Side-chain swaps in a nanobody modelled against a molybdopterin synthase sulfur carrier subunit

The target, the sulfur carrier subunit from Thermodesulfobacteriota: MEKREGNIKFKLFGTLRLNYRPSEGEIFIAEPITLAQLLKELAKKYAGIQEKLLEEEKLRPGVVILVNGKNVLHLQGLNTEIEPGDTVVIFPPGAGG

The starting nanobody: QVQLQESGGGLVQAGGSLRLSCAASGNISSIGYMGWYRQAPGKEREFVAGIYGDETDYADSVKGRFTISRDNAKNTVYLQMNSLKPEDTAVYYCAAIDTRINRDYWGQGTQVTVSS

The site centers on the target's strand residues Val64, Leu66 and Phe91. Around them lie Lys9, Lys11, Phe13, Arg17, the loop from Asn68 to His74, and the tail from Ala95 to Gly97. Numbering is sequential along each chain, not by an antibody scheme. All structures and binding outcomes here are computed, and none comes from an experiment. Each variant is built on and compared with the reference, the best design up to that point.

The first variant, Y52W in CDR2 with T99H in CDR3, is predicted to boost binding greatly. Tyr52 rests against target Phe91, Ala95 and Gly96, whereas the broader Trp52 gives up Gly96 and adds Phe13, Gly14 and Pro92. His99 keeps threonine's contact with target Val64 and also reaches Phe91. Larger rings plausibly cover this nonpolar surface better, though neither swap can be credited alone. Both enter the reference.

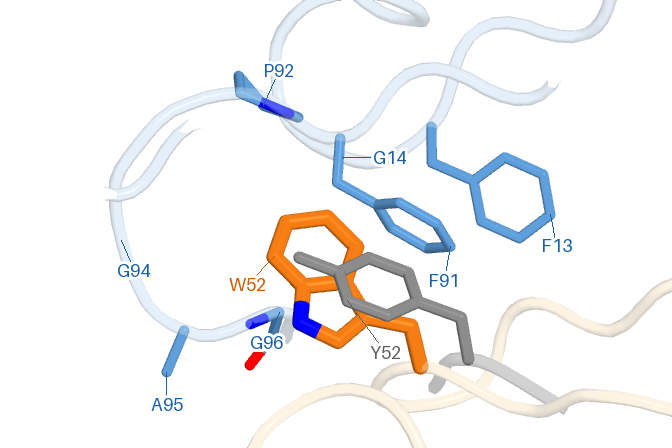
Y52W near target Phe13, Phe91 and Ala95, with the old side chain gray, the new one orange and target residues blue. The close-ups each come from a single predicted structure, whose polar contacts are dashed; a bond that most other predictions lack is treated as absent in the text.

Combining T56S, H99Q and D104R is strongly disfavored by the calculation, which finds no reliable binding arrangement. Thr56 only grazes target Phe13, but His99 covers Val64 and Phe91, and Asp104 in CDR3 hydrogen-bonds to Asn71 and His74. Losing the ring and reversing the charge could each be costly.

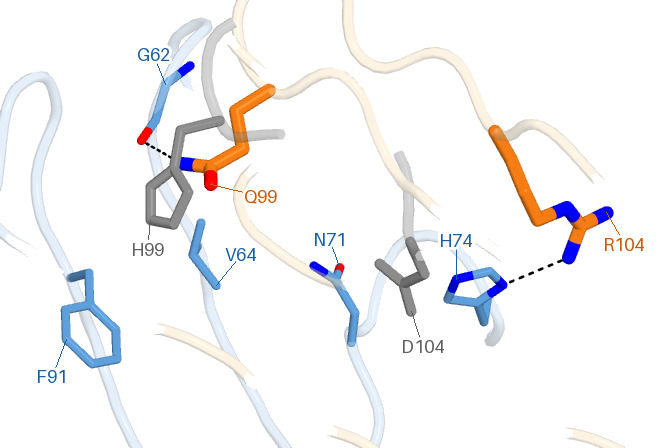
H99Q and D104R near target Val64, Asn71, His74 and Phe91.

W52V, E55W and D104T together are expected to reduce affinity. The nanobody shifts, and the small Val52 retains only target Phe13 and Phe91. Trp55 lies against target Lys11, Phe13 and Val89, forfeiting glutamate's salt bridge to Arg17 and hydrogen bond to the Gly14 backbone. Thr104 hardly reaches target Asn71 and His74. Elsewhere, binder Asn102 gains Val64, but Tyr33 leaves Phe91 and Asp57 loses its salt bridge to Lys11.

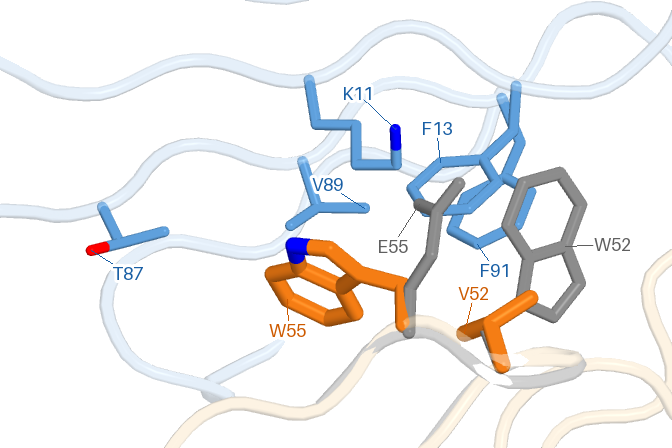
W52V and E55W near target Lys11, Phe13 and Phe91, with the old binder laid onto the new pose.

With D54Y and N102D, binding is predicted to diminish sharply, and no dependable complex emerges. Asp54 in CDR2 has no lasting target contact. Asn102 in CDR3 hydrogen-bonds to the target's Val63 backbone and Asn71 while touching Leu73. Aspartate has a similar shape but lacks the amide hydrogen-bond donor, which may matter here.

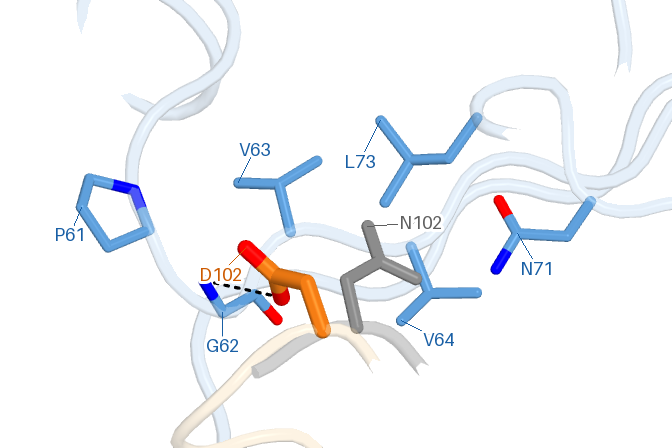
N102D near target Val63, Asn71 and Leu73.

The calculation favors Y33W, D54G and E55Q. In CDR1, Trp33 keeps tyrosine's contacts with target Leu66 and Phe91 and extends to Phe13. Gln55 surrenders the salt bridge but stays against target Phe13 and Arg17, and hydrogen-bonds to the backbone of Leu12 as well as Gly14. An amide, able to donate and accept, may suit this exposed backbone. Position 54 still makes no stable contact. All three swaps are carried forward.

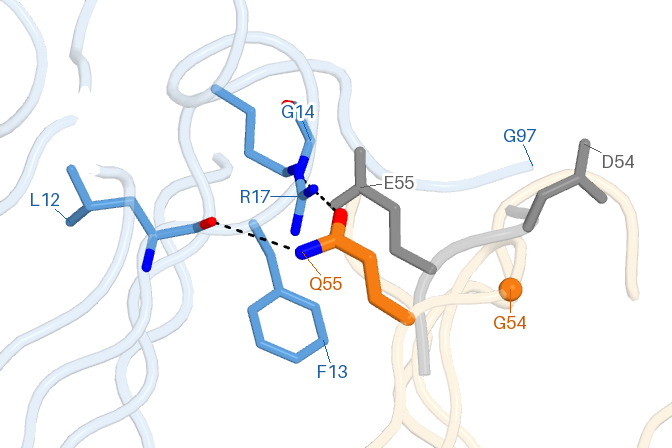
E55Q and D54G, shown with target Leu12, Phe13, Gly14 and Arg17.

I31M with G32T, both in CDR1, is expected to reduce affinity greatly, leaving the placement uncertain. Ile31 bonds backbone to backbone with target Gly97, an interaction methionine could in principle keep. Gly32 skims the target's tail, where a branched side chain might crowd the chain or bend the loop.

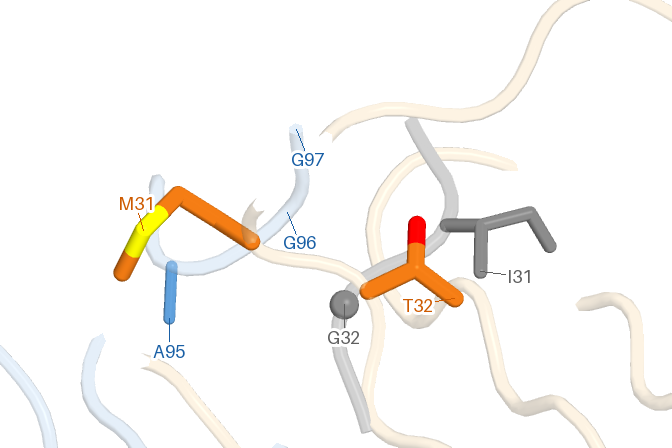
I31M and G32T near target Ala95 to Gly97, with the variant laid onto the earlier pose.

The paired reversions W33Y and Q55E are predicted to diminish binding. Tyr33 loses target Phe13, and Glu55 regains the Arg17 salt bridge but loses the Leu12 backbone bond. The binder's Trp52 and His99 also lose contacts with Ala95 and Gly96, respectively. Since Gly54 remains, the earlier gain appears to depend on Trp33, Gln55 or both.

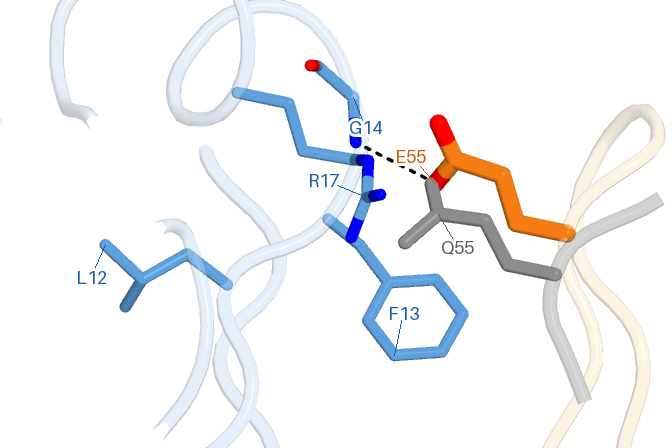
Q55E near target Leu12, Phe13, Gly14 and Arg17.

A variant bearing S30G, Q55E and H99T is heavily disfavored by the calculation and has no well-defined docking. Ser30 in CDR1 merely brushes the target's tail. The other swaps remove the amide that bonds to target Leu12 and the ring spanning Val64, Phe91, Ala95 and Gly96. Both restore starting residues, so neither looks inherently incompatible with the site.

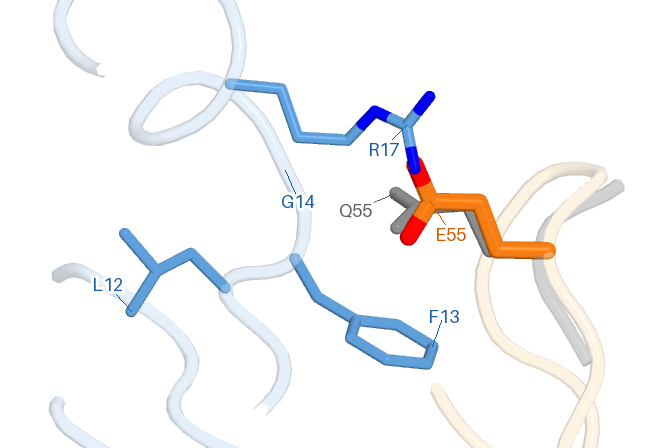
Q55E near target Leu12, Gly14 and Arg17, with the variant laid onto the earlier pose.

S29I, T56G and H99Y are predicted to diminish binding severely, with no trustworthy complex. Ser29 in CDR1 and Thr56 have only glancing contacts, with the target's tail and with Lys11 and Phe13. Tyrosine may be too long for histidine's place between target Val64 and the tail, although glycine could also loosen CDR2.

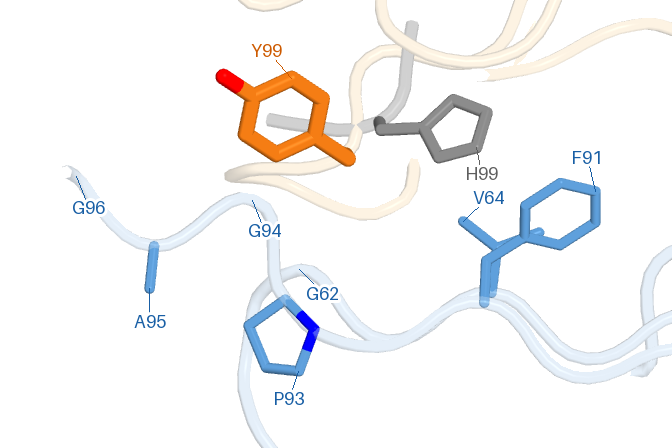
H99Y near target Val64, Phe91, Ala95 and Gly96.

A large reduction in affinity is expected from S29Y, D57S and I97V, and the model cannot settle on an orientation. Serine cannot replace the salt bridge from Asp57 in CDR2 to target Lys11. Valine shortens the CDR3 side chain resting on target Val64, and Tyr29 adds bulk beside the tail. Any of these could contribute.

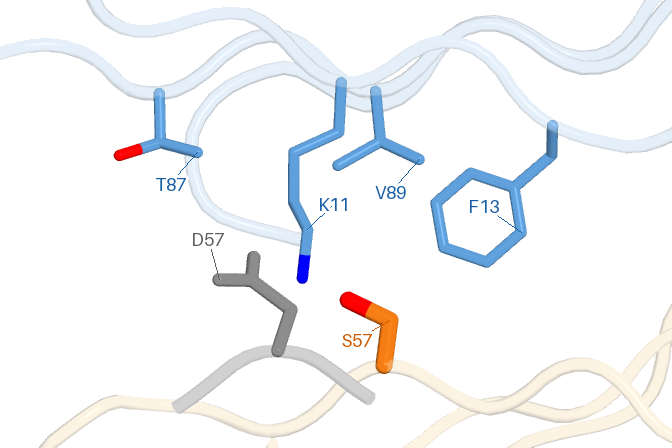
D57S near target Lys11, Phe13 and Val89.

The calculation strongly disfavors S30N with N102I, returning no credible arrangement. Ser30 is peripheral, whereas Asn102 hydrogen-bonds to target Val63 and Asn71. Isoleucine might suit neighboring Leu73 on the target, but its side chain offers nothing to those polar partners.

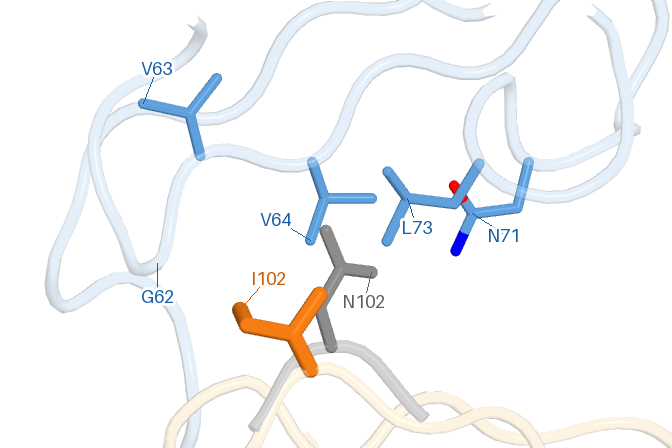
N102I near target Val63, Asn71 and Leu73, with the variant laid onto the earlier pose.

G32Y plus Q55W is predicted to diminish binding markedly, and the complex becomes unreliable. Tryptophan removes the amide facing the target's Leu12 and Gly14 backbone, though an earlier Trp55 variant still docked. Suspicion therefore also falls on the large ring replacing Gly32 beside the target's tail.

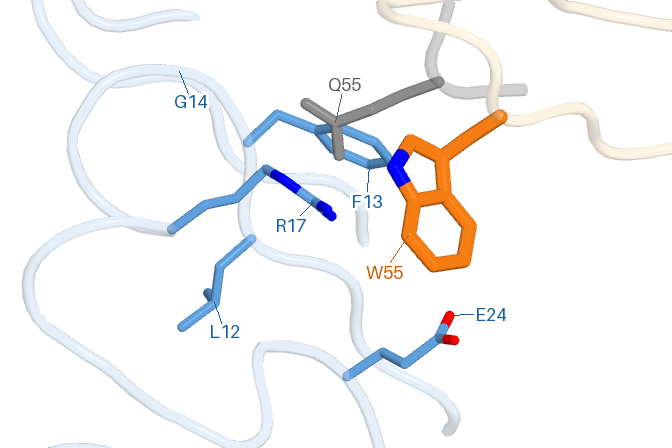
Q55W near target Leu12, Phe13, Gly14 and Arg17.

S30N with I31L is expected to leave affinity about unchanged. Asn30 grazes target Gly96 and Gly97 as serine does, and Leu31 preserves the bond to Gly97, which uses only backbone atoms. The apparent tolerance of Asn30 points to N102I as the cause of that earlier predicted loss. The reference stays.

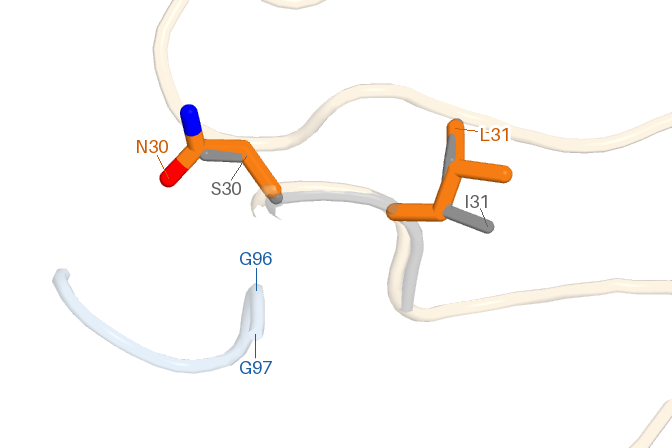
I31L and S30N near target Gly96 and Gly97.

Pairing S30N with Q55H is neither favored nor disfavored by the calculation. Position 30 remains marginal. His55 keeps contact with target Phe13 and Arg17, and exchanges glutamine's bonds to the Leu12 and Gly14 backbone for a hydrogen bond to Arg17. The trade appears even, and neither swap is kept.

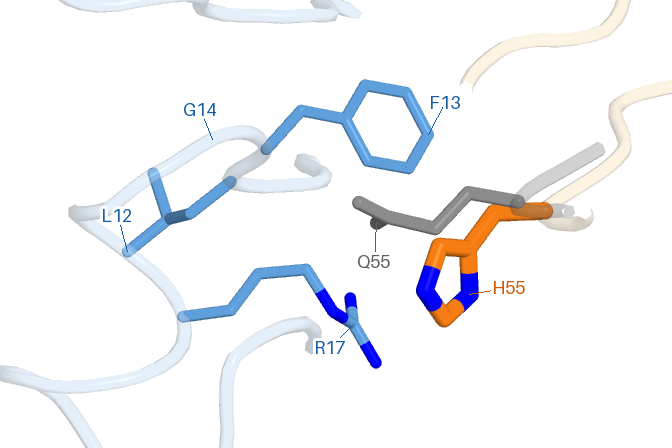
Q55H near target Leu12, Phe13, Gly14 and Arg17.

W52Y and T56W, both in CDR2, are expected to enhance affinity. Tyr52 loses target Gly14 but retains Phe13, Phe91, Ala95 and the hydrogen bond that Trp52 makes to the Ala95 backbone. Where Thr56 only brushes the target, Trp56 hydrogen-bonds to Lys11 through its own backbone, so the contacts do not explain what its ring adds. Binder Ile97 also gains target Asn71. Both swaps join the reference, and tryptophan is evidently not required at 52.

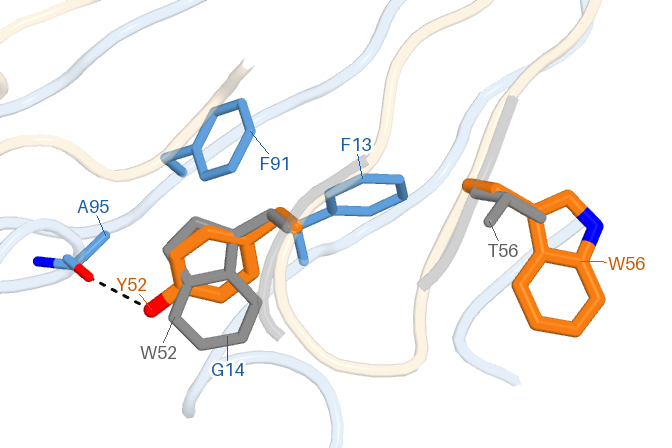
W52Y and T56W, shown with target Phe13, Gly14, Phe91 and Ala95.

Introducing I97Y and D104P into CDR3 is predicted to diminish binding drastically, with no secure placement. Binder Ile97 fits against target Val64 and Asn71, where tyrosine may be too bulky. Proline removes Asp104's hydrogen bond to Asn71 and could distort the loop.

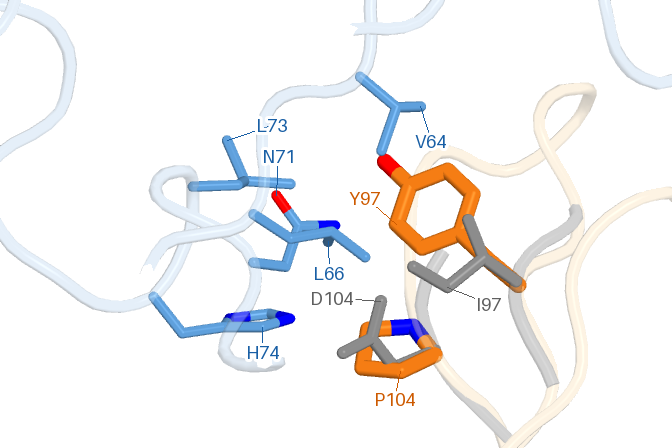
I97Y and D104P near target Val64, Asn71 and His74, with the variant laid onto the earlier pose.

G32S with Q55K is strongly disfavored by the calculation, which leaves the docking unresolved. Lysine replaces the backbone-bonding amide with a positive charge near target Arg17, inviting repulsion. Gly32 sits lightly against target Gly96, and even serine might be unwelcome there, although the two effects cannot be separated.

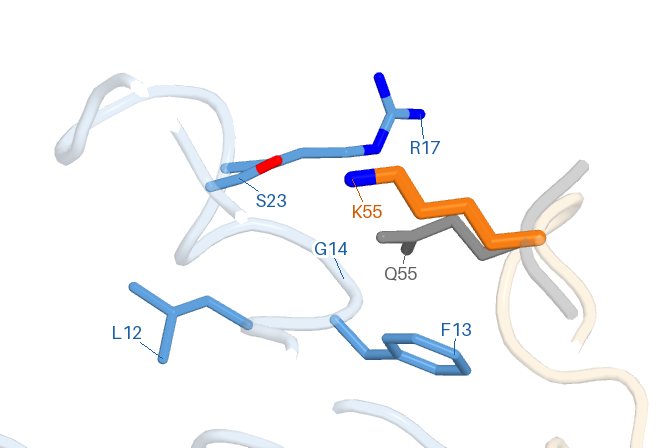
Q55K near target Leu12, Gly14 and Arg17, with the variant laid onto the earlier pose.

Y52H, I97S and D104V are expected to reduce affinity steeply, and no convincing complex forms. Histidine offers a smaller, more polar ring to target Phe13, Phe91 and Ala95. Serine removes nonpolar bulk beside target Val64, and valine cannot reproduce aspartate's hydrogen bond to Asn71. Each is a plausible cost.

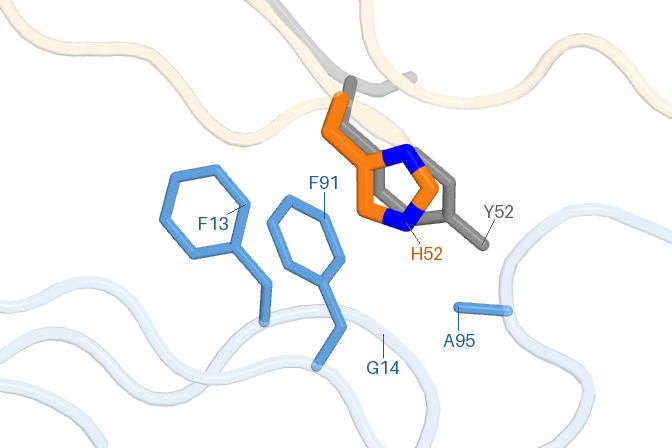
Y52H near target Phe13, Phe91 and Ala95, with the variant laid onto the earlier pose.

The best design overall is the reference established by W52Y and T56W: QVQLQESGGGLVQAGGSLRLSCAASGNISSIGWMGWYRQAPGKEREFVAGIYGGQWDYADSVKGRFTISRDNAKNTVYLQMNSLKPEDTAVYYCAAIDHRINRDYWGQGTQVTVSS

It differs from the start by Y33W, D54G, E55Q, T56W and T99H, with position 52 back to tyrosine. Its interface is modelled with confidence, and it is predicted to bind far better than the starting nanobody.

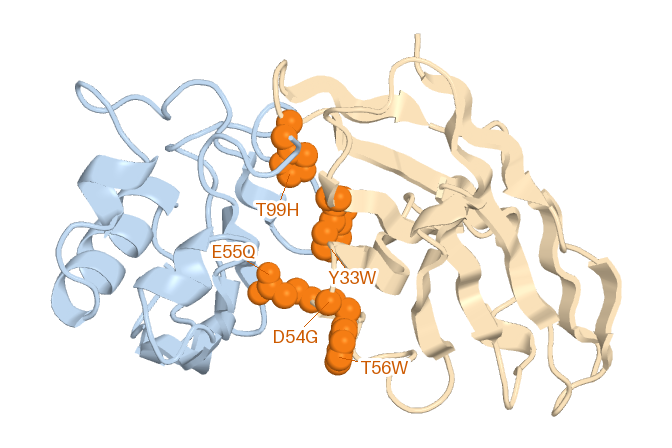
The final complex, with the target pale blue, the binder pale orange and side chains that differ from the start as orange spheres.

For this target, the predictions favor rings around Phe91: tryptophan at binder position 33, tyrosine or tryptophan at 52, and histidine at 99, with isoleucine at 97 against target Val64. At 55 they favor glutamine or histidine, neutral hydrogen-bonding residues beside target Phe13 and Arg17. Tryptophan at 56 accompanies a predicted gain, for unclear reasons.

The favored designs also keep their polar anchors: binder Asp57 and Asp60 paired with target Lys11 and Lys9, Asn102 bonded to target Val63 and Asn71, and Asp104 bonded to Asn71. The framework's Tyr37 and Phe47, which meet target Gly69, are never varied. Asparagine at 30 and leucine at 31 appear tolerated.

The predictions argue against adding a side chain at Gly32, shrinking the ring at 52, placing a positive charge at 55, or replacing binder Asp57, Ile97, His99, Asn102 or Asp104. Because every variant combines swaps, these single-position preferences remain inferences.